Engineer: What surface does the binder cover on this target, the cell wall hydrolase SleB domain-containing protein?

Analyst: A largely hydrophobic patch of helices and loops, flanked by arginines. Every structure and outcome here is a computed prediction, with no laboratory measurement behind it.

Engineer: The target sequence is: MTTTEATLLSLAIAASCMVADKMYSKEFEYITNLKLKEEKLKEEFAINDEDKIKSYIALCKRRKNCRAVAEAIYYEARSESRIGMQGVAFTILNRAMNPTRWPNTPYSVVYYKCQFSYTCDGSRKQGFKEKDKWDLANIVAYRAINRLSSDPTNGADHYYAPHRVSKPYWAKKMRKTAKLGNHVFYKS

The starting binder, our first baseline, is: DDDDDDDKLDWFFFYLRQKNPKASPPLQLLQLLLQERNSSPSTRALVMAIFSALAKSMSKSEARRLLKMIVNFLPFSDEEIREMKRAIAQR

How do they meet?

Analyst: Mainly through the binder's first helix. Its aspartates face target R62 through N65, while its W11 and F14 lie against the hydrophobic patch around target M97.

Engineer: What does L32Y do in the binder's second helix?

Analyst: It scores above the start and becomes the baseline. Leucine has no consistent partner, whereas the longer tyrosine reaches target E39. The added contact may help, though the binder also repositions.

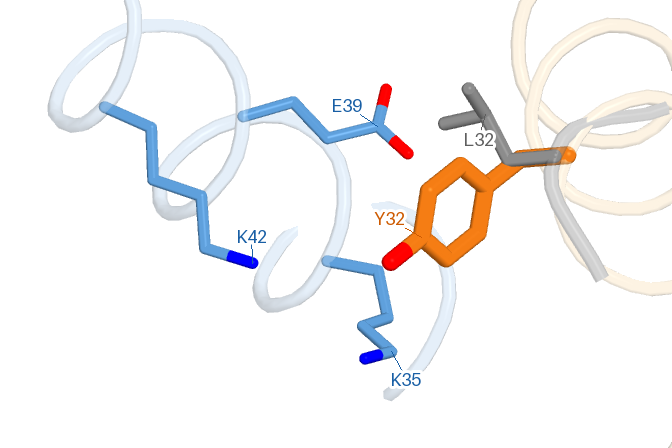
L32Y near target K35, E39 and K42, with the old side chain gray, the new one orange and target residues blue. Each close-up shows one of several predicted models, with close polar atoms joined by dashes; the text follows the consensus of the predictions, so the two can differ.

Engineer: And A45L, in the third helix?

Analyst: That variant is inferior by the score, so alanine stays. Alanine grazes target F28, while leucine meets target I13 in an altered binding position. The extra bulk may favor a poorer arrangement.

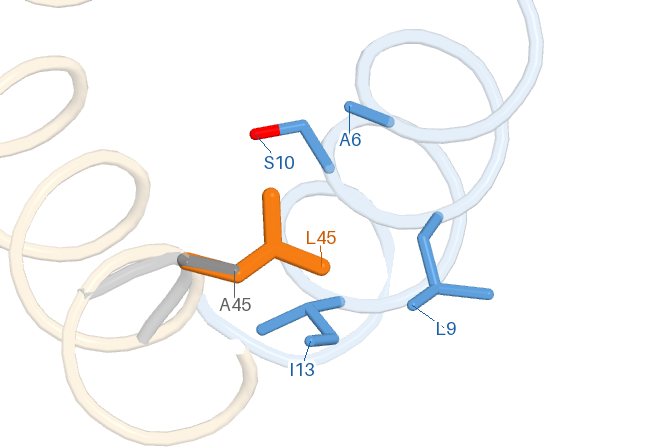
A45L with target A6, L9, S10 and I13.

Engineer: What about D7T with Q18I, both in the first helix?

Analyst: The pair scores far below the baseline and is dropped. Binder D7 hydrogen-bonds to target N65 and the backbone of K64 and N65; binder Q18 touches target M97 and hydrogen-bonds to R147. The variant cannot be placed reliably. Branched side chains might disturb those bonds or the helix, but neither change is isolated.

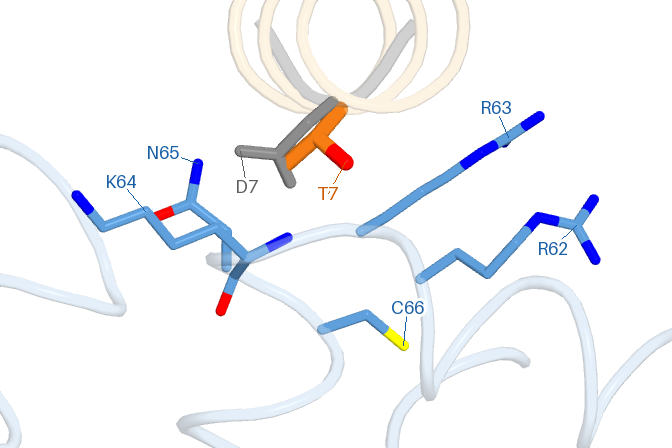
D7T beside target R63, K64 and N65.

Engineer: And D7S with S24F?

Analyst: This variant is predicted to bind more tightly, and both changes carry forward. Serine keeps the aspartate's hydrogen bonds, so they need no negative charge. In the second helix, phenylalanine rests against target R147, which S24 only brushes. Binder W11 also gains target L93 as the complex adjusts. Either change could be responsible.

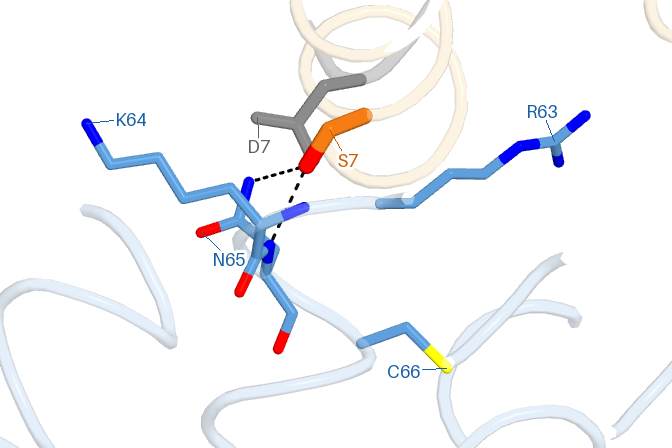
D7S beside target R63, K64, N65 and C66.

Engineer: How do P25K and L29Y fare in the second helix?

Analyst: They are far inferior by the score, and neither is kept. Binder P25 has no regular contact, while L29 lies against target L41. Tyrosine might crowd that spot, but without a dependable model of the complex the cause stays open.

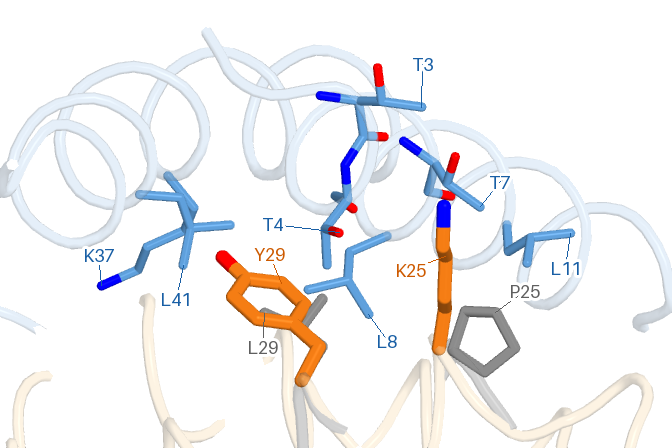
L29Y and P25K with target L8, L11, K37 and L41.

Engineer: What happens with D10E and F14Y in the first helix?

Analyst: Together they score above the baseline and replace it. Glutamate keeps the salt bridge to target R63 and, being longer, also reaches I145 and hydrogen-bonds to N146. Tyrosine retains the phenylalanine's contacts except target F90. The glutamate's reach is a plausible explanation, though it is not tested alone.

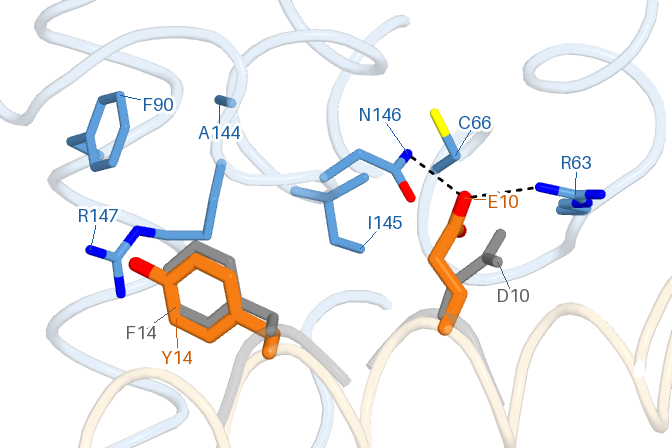
F14Y and D10E with target R63, F90, I145, N146 and R147.

Engineer: And W11R with Y14F?

Analyst: Predicted binding is much weaker, so the baseline stands. Binder W11 covers target A96, M97, T105, P106 and I145 and hydrogen-bonds to the N104 backbone. The variant has no trustworthy placement. Since F14 is present in earlier baselines, the likelier cause is arginine's charge on this hydrophobic surface.

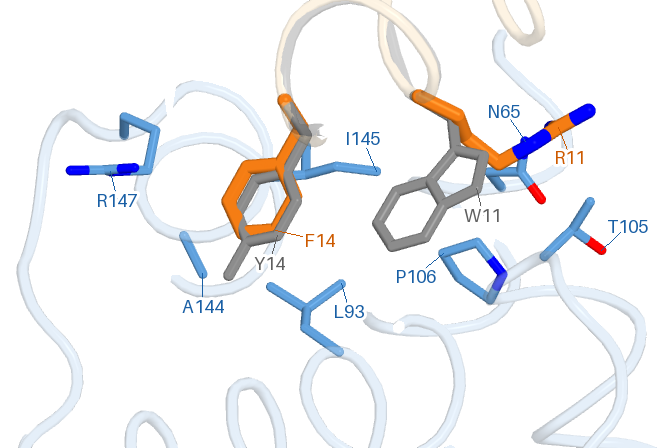
W11R and Y14F with target L93, T105, P106 and I145.

Engineer: What about R17T alone, further along that helix?

Analyst: It is superior by the score and is carried forward. Binder R17 lies against target R147, another positive side chain. Neutral threonine keeps the contact and adds a hydrogen bond. Binder Q28 and Q31 now bond to R147 too, while Q18 lets go. Removing the competing charge probably helps polar groups gather there.

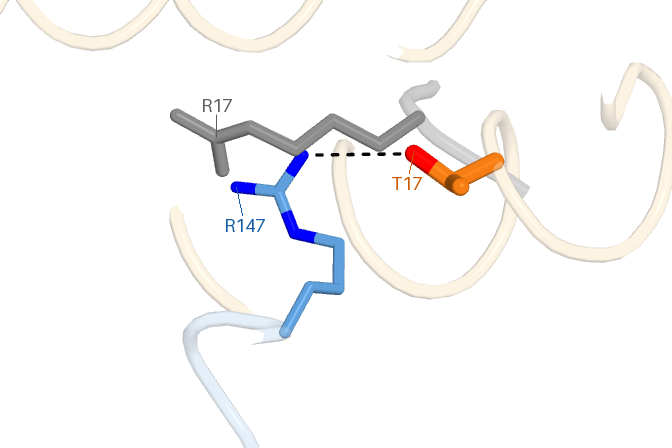
R17T beside target R147.

Engineer: And D2E with Y14F?

Analyst: The score is essentially unchanged, and the baseline stays. Neither acid at binder position 2 holds a contact. Phenylalanine regains target F90, while binder W11 loses target I145. The tyrosine hydroxyl appears dispensable.

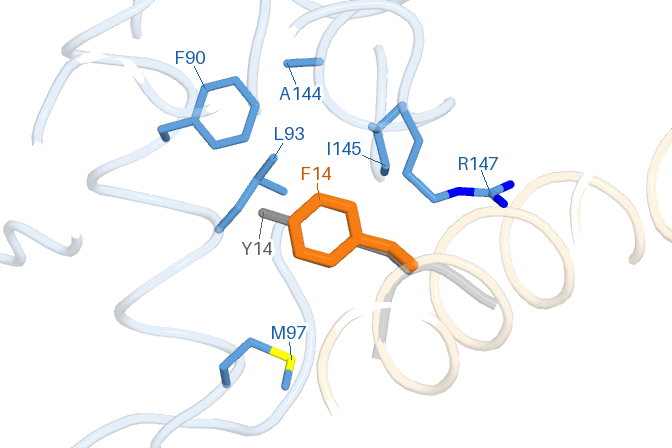
Y14F with target F90, L93, M97 and I145.

Engineer: What if Y14F comes with F24L, P25K and Q35E?

Analyst: That set scores above the baseline, and all of it is adopted. Binder F14 again reaches target F90, L24 keeps the contact with target R147, and K25, like the proline, has no stable partner. In the second helix, E35 forms a salt bridge with target R63, which glutamine only skims. That charge pairing may explain the gain, but the changes are not separated.

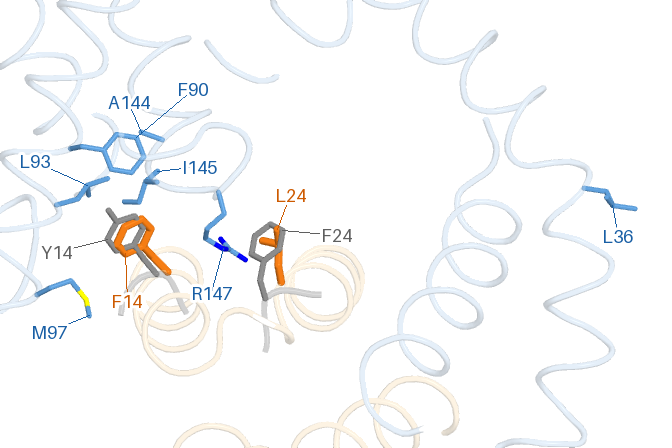
Y14F and F24L with target F90, L93, M97 and R147.

Engineer: How about W11Y with Q31Y?

Analyst: The variant is predicted to bind far more weakly and is set aside. Its position on the target is uncertain. Tyrosine offers less surface than W11 and lacks the indole NH that can bond to target N104. Replacing binder Q31 also endangers hydrogen bonds to target N146 and R147. Either loss could matter.

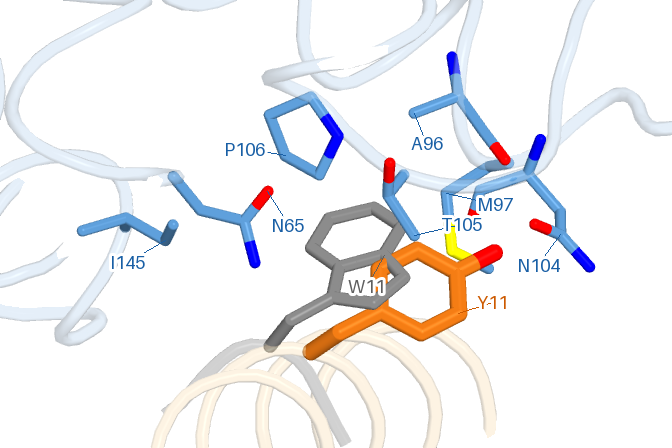
W11Y with target A96, M97, N104, T105 and P106.

Engineer: And F14Q by itself?

Analyst: It scores far below the baseline, so phenylalanine remains. The ring nestles against target F90, L93, M97, I145 and R147, while glutamine makes only glancing contact. A smaller, polar side chain seems unable to fill this hydrophobic site.

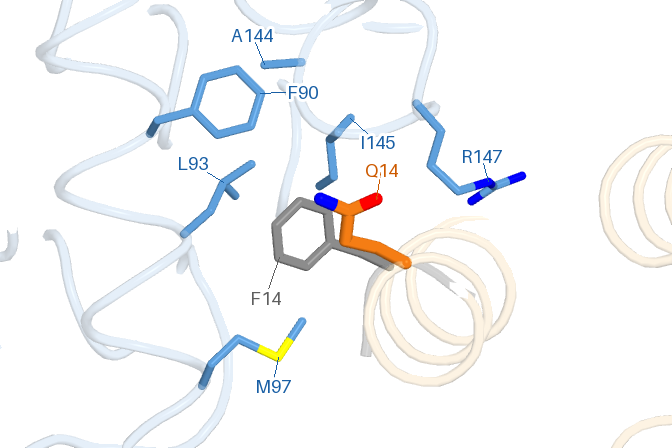
F14Q with target F90, L93, M97, I145 and R147.

Engineer: What does A49I do in the third helix?

Analyst: It scores level with the baseline and is not kept. Alanine brushes target Y24, and isoleucine settles against target Y30. The contacts do not explain why that brings no gain.

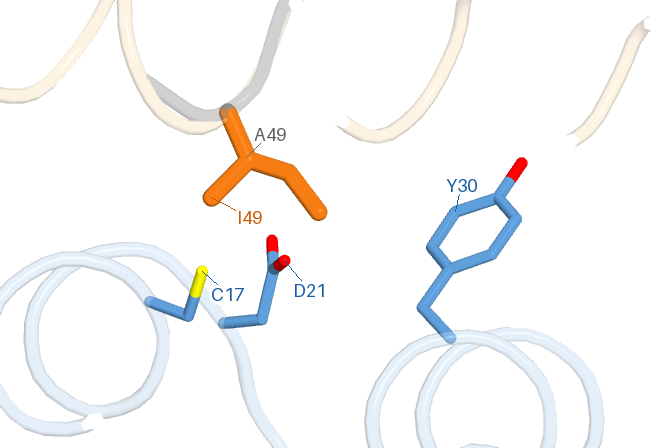
A49I with target C17, D21 and Y30.

Engineer: And D6W, F13Q, F14V and E35Q together?

Analyst: They are much inferior by the score and are discarded. Binder W6 still touches target R63 and Q35 skims it, but both salt bridges formed by the replaced acids vanish. The smaller V14 loses target F90 and L93. Binder Q13 meets target R147 more fully than F13 does. Lost charge pairing and poorer filling probably outweigh that, in unknown shares.

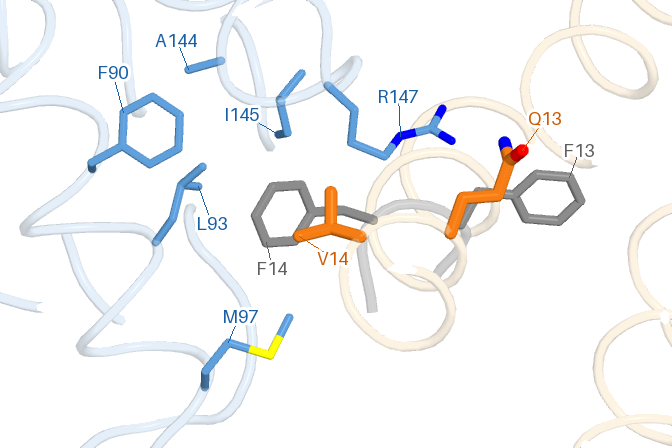
F14V and F13Q with target F90, L93, M97 and R147.

Engineer: What about S52R in the third helix?

Analyst: Predicted binding is about the same, so serine stays. It only grazes target Y24, and arginine finds no lasting partner, which suggests little is at stake here.

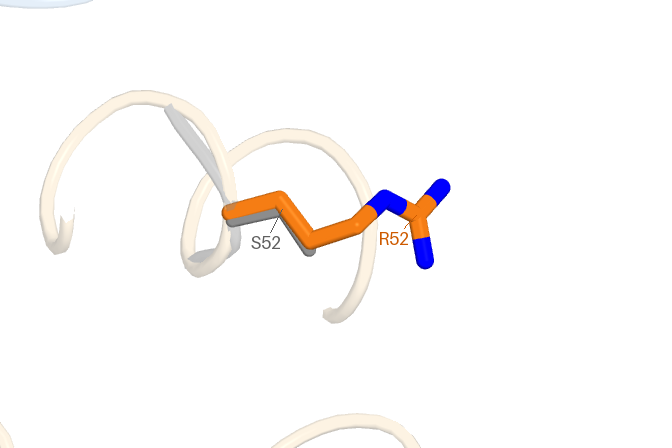
S52R, with no target residue close enough to be drawn.

Engineer: And A23E in the loop, with P26F in the second helix?

Analyst: The score hardly moves, and the baseline is retained. Neither binder position engages the target consistently, before or after.

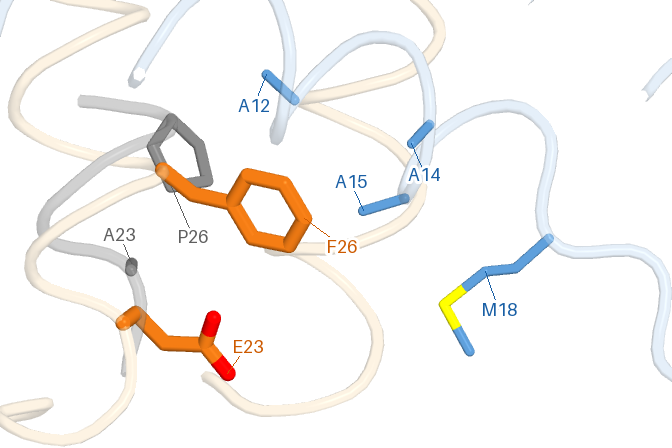
P26F and A23E with target A12, A14, A15 and M18.

Engineer: Which design is best overall?

Analyst: The one carrying D7S, D10E, R17T, S24L, P25K, L32Y and Q35E. It scores far above the start, with a confidently modelled interface, although its Y32 no longer shows a steady contact.

Its sequence is: DDDDDDSKLEWFFFYLTQKNPKALKPLQLLQYLLEERNSSPSTRALVMAIFSALAKSMSKSEARRLLKMIVNFLPFSDEEIREMKRAIAQR

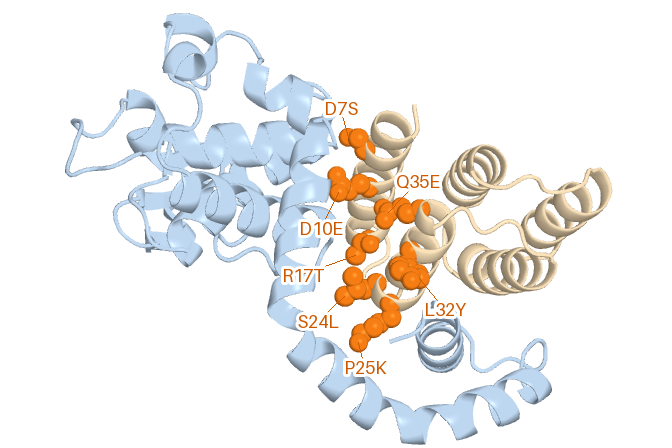
The final complex, with the target pale blue, the binder pale orange and side chains that differ from the start as orange spheres.

Engineer: So what does this target want from a binder?

Analyst: The predictions favor an aromatic center on the first helix: tryptophan at 11, spanning target L93, M97 and P106 and bonding to the N104 backbone, and phenylalanine or tyrosine at 14, against target L93, M97 and I145.

Around that, they favor acids at binder positions 3, 6, 10 and 35, facing target R62 and R63, and serine or aspartate at 7 to bond with target K64 and N65. Near target R147, they favor neutral hydrogen-bonding side chains at binder 17, 28 and 31, with a hydrophobic one at 24.

They argue against glutamine at 14 and positive charge at 17. With less certainty, since other changes come along, they also disfavor replacing W11, shrinking F14 to valine or removing the acids facing target R63. Larger side chains tried on the third helix bring no predicted benefit.